The starting design is a nanobody against the hydrogenase nickel incorporation protein HypA from an unclassified Alkalinema. All structures and outcomes here are predictions, not measurements.

Target sequence: MHEASLLKNLIETIHAIVMEQQGIRATSIKVQIGALSHLTPEHFRSHFHQAAQGTVAENARLEITALDNIKDPLAQEILLESVEVEMVNDA

Starting nanobody: EVQLVESGGGLVQPGGSLRLSCAASGGNTVIGIRGWFRQAPGKEREFVAAISSFNGYTAYADSVKGRFTISADNSKNTAYLQMNSLKPEDTAVYYCAKLSGYDYPDWGQGTLVTVSS

Predicted complex (target, then binder):
Amino acid sequence: MHEASLLKNLIETIHAIVMEQQGIRATSIKVQIGALSHLTPEHFRSHFHQAAQGTVAENARLEITALDNIKDPLAQEILLESVEVEMVNDA
Amino acid sequence: EVQLVESGGGLVQPGGSLRLSCAASGGNTVIGIRGWFRQAPGKEREFVAAISSFNGYTAYADSVKGRFTISADNSKNTAYLQMNSLKPEDTAVYYCAKLSGYDYPDWGQGTLVTVSS
Repeated sequence: MHEASLLKNLIETIHAIVMEQQGIRATSIKVQIGALSHLTPEHFRSHFHQAAQGTVAENARLEITALDNIKDPLAQEILLESVEVEMVNDA
Repeated sequence: EVQLVESGGGLVQPGGSLRLSCAASGGNTVIGIRGWFRQAPGKEREFVAAISSFNGYTAYADSVKGRFTISADNSKNTAYLQMNSLKPEDTAVYYCAKLSGYDYPDWGQGTLVTVSS
């Protein structure tokens, strides 16, 4: 429930980034998982893979950092660090 | 990899304003989290402000709240720090860094801000 909503929002955010860059898809995604999220990297990766099917993020490399404390000023349960975008390469 | 370049520093009188820029160049990676830090002579670097470029969530050090505003333009992969009501104690080299893992590990040369009469 809560996890599914977080993944949906994450995928929608990635989609918006790819579109804003006028790109084709996401090729690499880096995220942080907060200490209080109740998510393990393996659990998150599995559910992300499922949620990303059929989206611009489907085949993206996913890098996950699991934080053991909440020291970052922008700390959240899921923090999107970066998105690498595949651009049209026929120019 | 993507490299961050700070610009916009300079000399300004107390009460003045400056706008700093943090542009990301090289590669096709849109940076989601950028922070501004500053270091005055003889002091450790201190946090100033940070932004999540993807959702606009921001954080500020208490010493700058109400005077500084951080923003981002994802289409230009650039973050900005609007500094208003500047005081002599704001004099420092300002550094932009991106969040990577646990910390903001990669720092540029910085841009000098001098607030003086």

Numbering is sequential along each chain, not by an antibody scheme. CDR1 lies along a target strand, with binder Asn28, Val30 and Gly32 forming backbone hydrogen bonds to target Val85, Val83 and Glu81. CDR2 places Phe54 between that strand and a helix, while CDR3 reaches target Gln32, Thr65 and Leu67. Each round mutates the incumbent, the best design so far.

## Round 1

Asn28Phe with Ile33Thr is predicted to be damaging. Phe28 keeps its backbone bond and adds contact with target Met87, while Thr33 trades packing against target Leu79 for hydrogen bonds to the neighbouring Leu80 backbone. The lost hydrophobic contact may outweigh these gains.

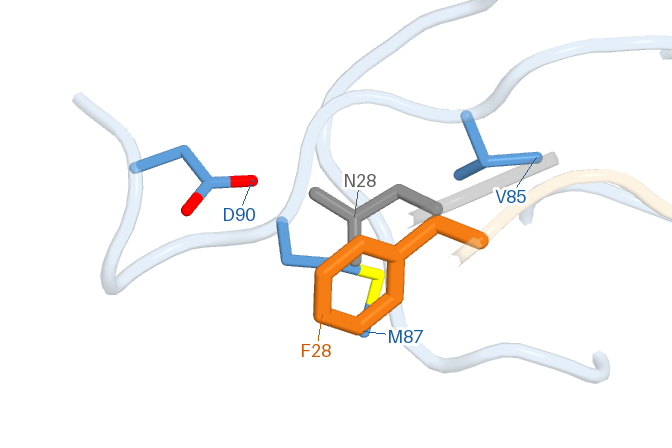
Asn28Phe beside target Val85, Met87 and Asp90, with the old side chain gray, the new one orange and target residues blue. Each close-up shows one of several predicted models, with close polar atoms joined by dashes; the discussion ignores those that don't recur across predictions.

## Round 2

Val30Arg with Ala59Trp severely underperforms in silico, and the variant cannot be reliably placed. Val30 normally rests against target Ile17 and Gln21, and Ala59 grazes target Pro73 and Leu74. Either replacement may be too bulky.

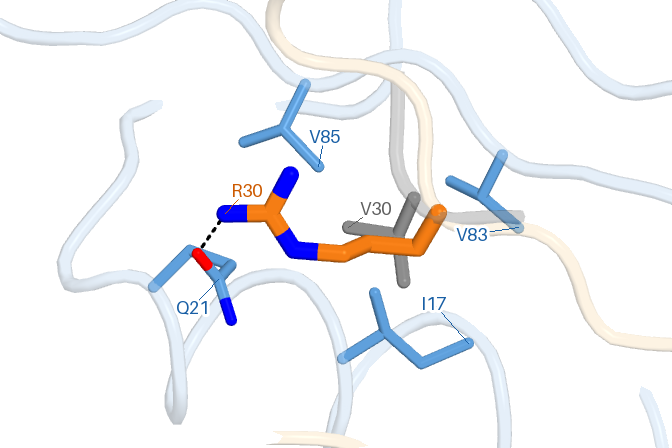
Val30Arg with target Ile17, Gln21, Val83 and Val85.

## Round 3

Ala50Ser and Tyr57Met together are predicted to diminish binding. Both original residues pack against target Leu74. Ser50 only brushes it and Met57 merely grazes target Gln76, suggesting a cost to uncovering this leucine.

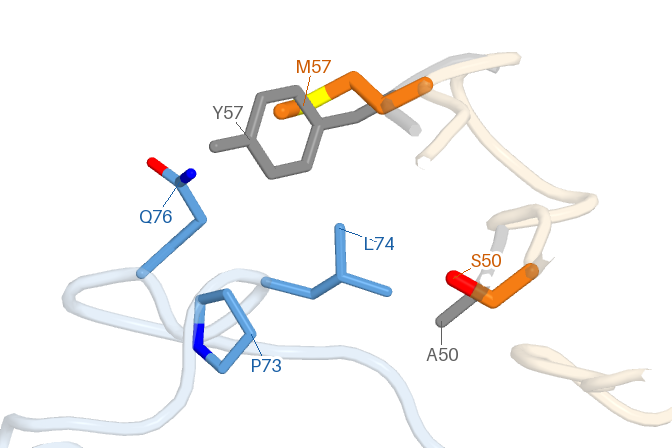
Ala50Ser and Tyr57Met with target Pro73, Leu74 and Gln76.

## Round 4

Combining Gly32Met with Phe54Val is predicted to be harmful. Met32 retains its backbone bond and adds packing against target Ile17, Leu80 and Glu81. The smaller Val54 keeps target Thr13 and Leu80 but loses Ile17, Ser82 and Val83, so removing the ring plausibly costs more than methionine adds.

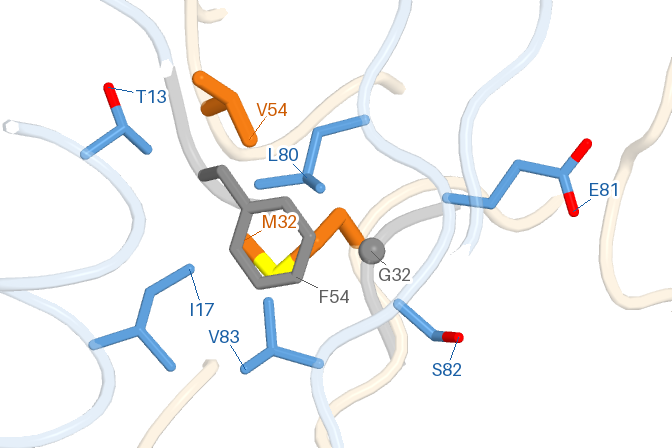
Gly32Met and Phe54Val with target Thr13, Ile17 and Leu80 through Val83.

## Round 5

The Ala59Ile and Gly101Val variant underperforms in silico. Ile59 gains packing against target Pro73 and Leu74. Val101 exchanges backbone hydrogen bonds to target Gln32 and Glu81 for contact with Thr65 and Leu67, and binder Tyr102 loses that leucine. Crowding in CDR3 may be responsible.

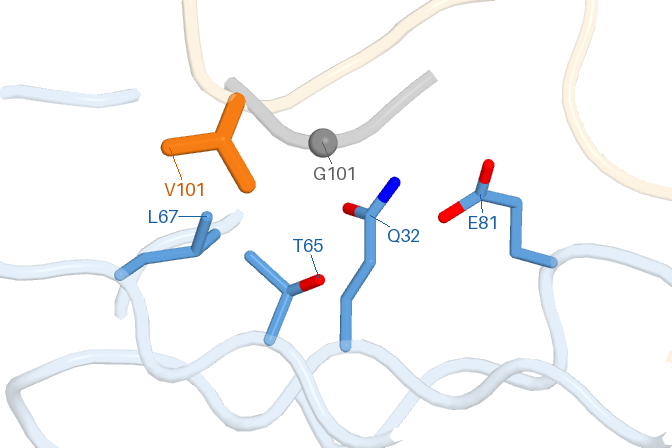
Gly101Val with target Gln32, Thr65, Leu67 and Glu81.

## Round 6

Ala50Gly plus Ile51Glu is predicted to be damaging. Gly50 lacks the methyl group that met target Leu74, while position 51, previously without steady contact, now brings a charge to that leucine's edge. Neither seems suited to a hydrophobic patch. Binder Gly101 also loses both hydrogen bonds.

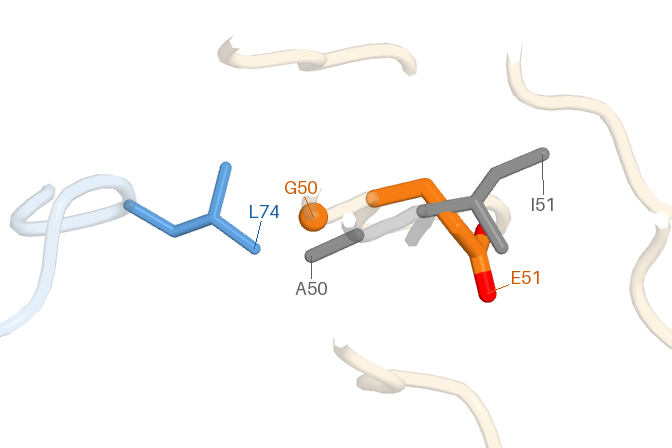
Ala50Gly and Ile51Glu beside target Leu74.

## Round 7

Together, Gly32His and Tyr57Phe are predicted to diminish binding. His32 adds contact with target Ile17 and Leu80, and Phe57 spreads from target Leu74 to Pro73 and Glu77. However, binder Phe54 shifts from target Ile17 toward Asn9 and Leu10, and binder Lys98 approaches the like-charged target Lys30. These rearrangements may offset the added packing.

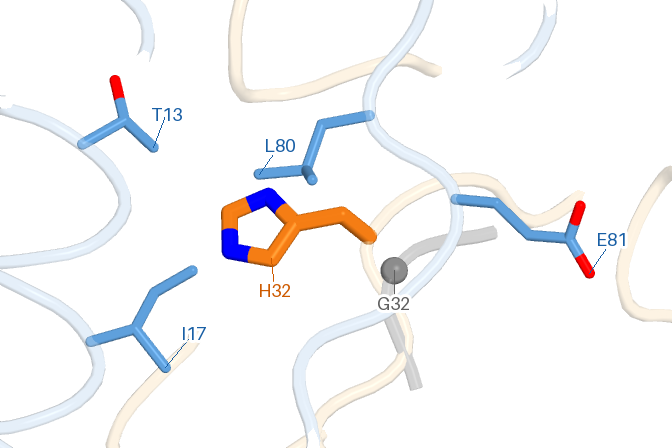
Gly32His with target Thr13, Ile17, Leu80 and Glu81.

## Round 8

Ser100Asp with Tyr102Phe is predicted to be very harmful, leaving no dependable model of the complex. Ser100 lies near target Glu81, which could repel an aspartate. Tyr102, which rests against target Thr65 and Leu67, loses its hydroxyl. The two effects cannot be separated.

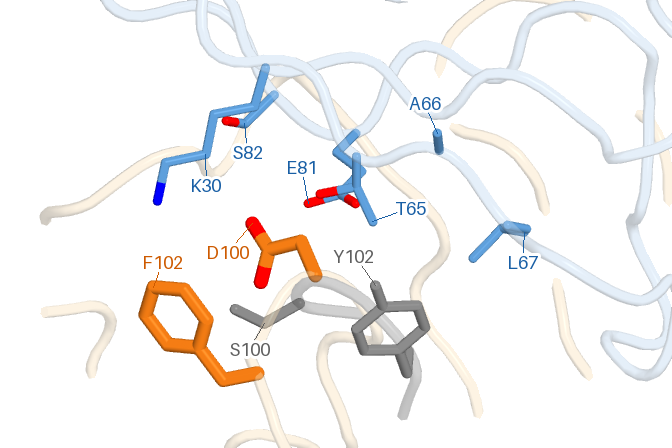
Ser100Asp and Tyr102Phe overlaid on the incumbent's pose, with target Lys30, Thr65, Leu67 and Glu81.

## Round 9

Asn28Lys with Ile33Val is predicted to be tolerated, but brings no clear gain and is not retained. Lys28 keeps the backbone bond and adds a salt bridge to target Asp90. Val33 still covers target Leu79, suggesting that a smaller hydrophobic side chain suffices.

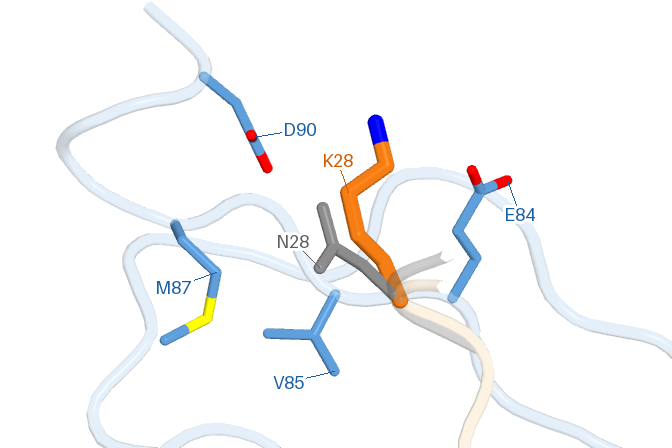
Asn28Lys with target Glu84, Val85, Met87 and Asp90.

## Round 10

Pairing Tyr57Phe with Gly101Met is predicted to diminish binding sharply. The variant's placement is uncertain, so its contacts are unknown. Tyr57 normally covers target Leu74, and the Gly101 backbone bonds to target Gln32 and Glu81, a close approach that may leave little room for a side chain.

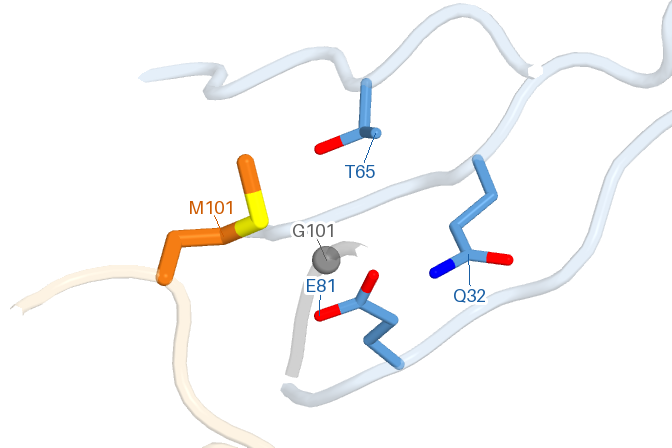
Gly101Met overlaid on the incumbent's pose, with target Gln32, Thr65 and Glu81.

## Round 11

With Ile51Arg and Tyr104Trp, the design underperforms in silico. Neither original residue contacts the target consistently, nor does Trp104, and Arg51 only skims target Leu74. Binder Ser100 gains a hydrogen bond to target Glu81. The contacts do not explain the decline.

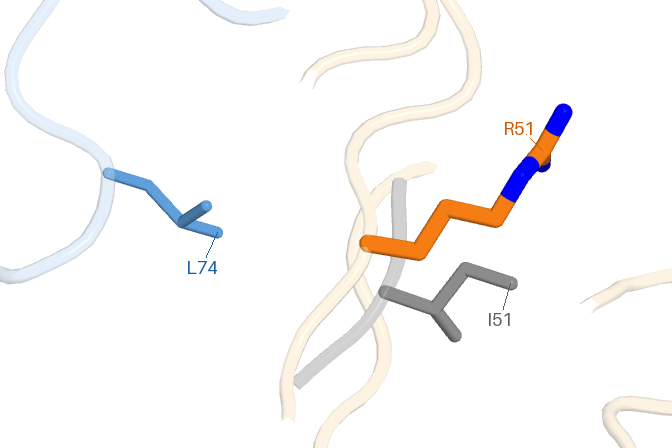
Ile51Arg beside target Leu74.

## Round 12

Thr29Val with Asn55Glu is predicted to be advantageous, and this variant becomes the incumbent. Both positions previously made only glancing contact. Val29 now packs against target Glu84, while the longer Glu55 lies against target Leu79 and hydrogen-bonds to the Leu80 backbone. This closer fit along the strand apparently outweighs the hydrogen bonds lost by binder Asn74 and Gly101.

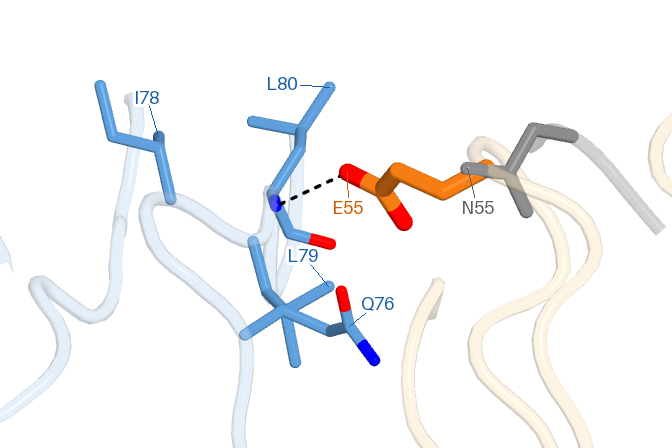
Asn55Glu with target Gln76, Ile78, Leu79 and Leu80.

## Round 13

Asn28Met plus Tyr57Thr is predicted to be highly damaging. Met28 preserves the backbone bond and contact with target Met87, but drops the incumbent's hydrogen bond to target Asp90. Thr57 gives up tyrosine's packing against target Gln76 and Leu79 for contact with Leu74 and a hydrogen bond to Gln76. Its shorter reach may be the larger problem.

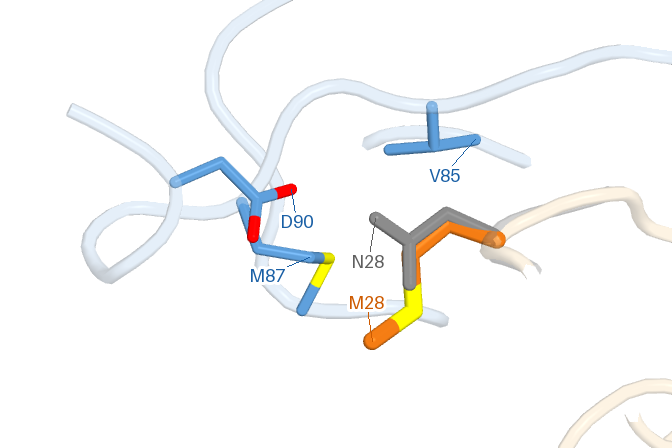
Asn28Met with target Val85, Met87 and Asp90.

## Round 14

Asn28Ala and Ile31Val are predicted to be harmless, and the incumbent stays. Ala28 loses target Met87 and Asp90 but keeps its backbone bond to Val85, while position 31 remains marginal beside target Glu81. The backbone at position 28 thus seems to matter more than its side chain.

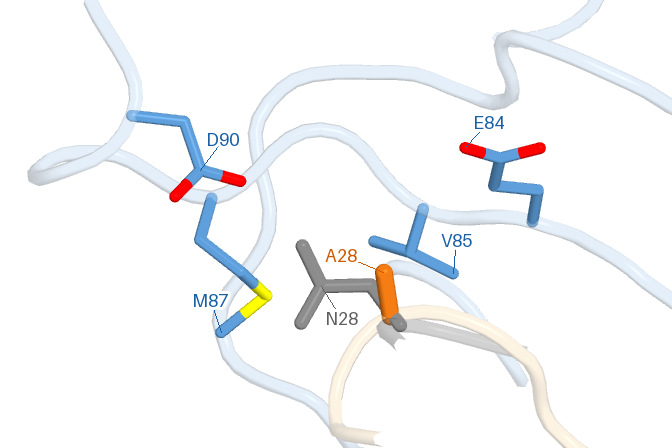
Asn28Ala with target Glu84, Val85, Met87 and Asp90.

## Round 15

Gly32Leu and Ser100Leu together are predicted to boost binding, and both are carried forward. Leu32 keeps the backbone bond to target Glu81 and adds hydrophobic packing against Ile17 and Leu80. Leu100, like serine, makes only light contact, and binder Ala59 replaces Ala50 against target Leu74. Methionine and histidine at position 32 reached the same patch in pairs that underperformed, so filling it cannot alone be credited.

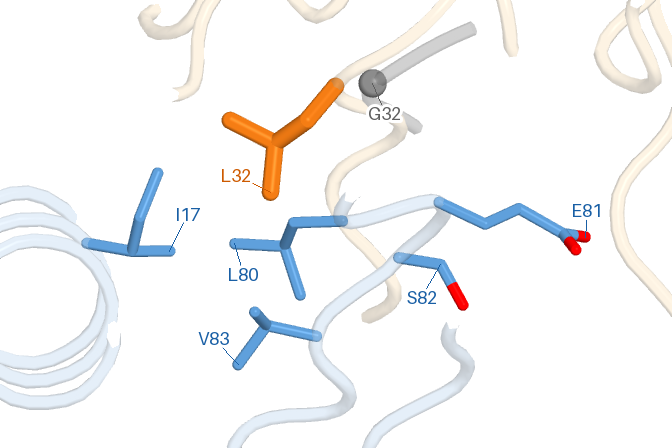
Gly32Leu with target Ile17 and Leu80 through Val83.

## Round 16

Introducing Tyr57Arg and Leu99Arg is predicted to be tolerated, without displacing the incumbent. Arg57 retains target Leu74, loses Leu79 and turns a hydrogen bond with Glu77 into a salt bridge. Arg99 keeps target Gln32 and Leu67 but loses Thr65. Reduced packing, and binder Glu55 nearing target Glu77, may cancel the electrostatic gain.

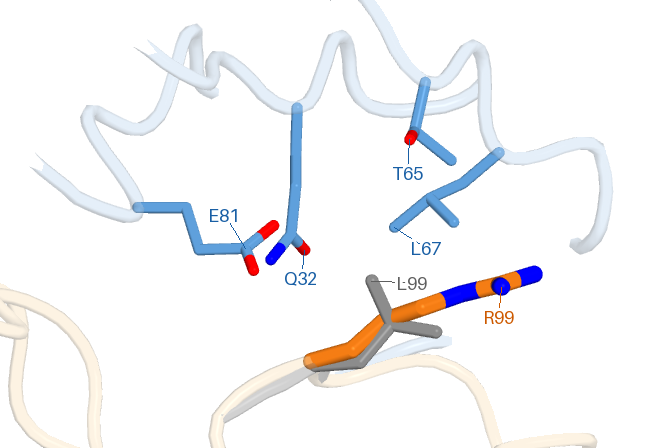
Leu99Arg with target Gln32, Thr65, Leu67 and Glu81.

## The final design

The best design comes from round 15. It carries Thr29Val, Gly32Leu, Asn55Glu and Ser100Leu, greatly outperforms the start in silico, and has a confidently predicted interface.

Final nanobody: EVQLVESGGGLVQPGGSLRLSCAASGGNVVILIRGWFRQAPGKEREFVAAISSFEGYTAYADSVKGRFTISADNSKNTAYLQMNSLKPEDTAVYYCAKLLGYDYPDWGQGTLVTVSS

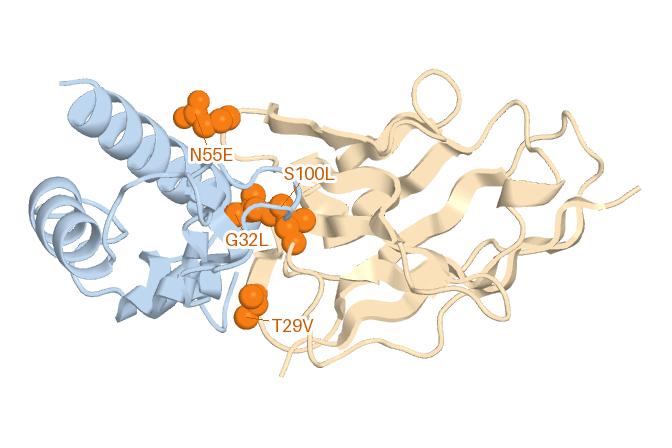
The final complex, with the target pale blue, the binder pale orange and side chains that differ from the start as orange spheres.

The predictions favor backbone pairing from binder positions 28, 30 and 32 to the target strand, reinforced by aliphatic side chains. Val29 meets target Glu84, Val30 and Leu32 meet target Ile17, and isoleucine or valine at 33 covers target Leu79. In CDR2, they favor Phe54 against the target helix and a long side chain with a polar tip, tyrosine or arginine, at 57 beside target Leu74 and Glu77. Glu55 belongs to a helpful pair, although its contacts do not persist in the final model. In CDR3, leucine or arginine at 99 covers target Gln32 and Leu67.

Because mutations come in pairs, individual cautions are tentative. The predictions argue against shrinking binder positions 54 or 57, uncovering target Leu74, placing charge at binder positions 30, 51 or 100, and adding bulk at binder Gly101.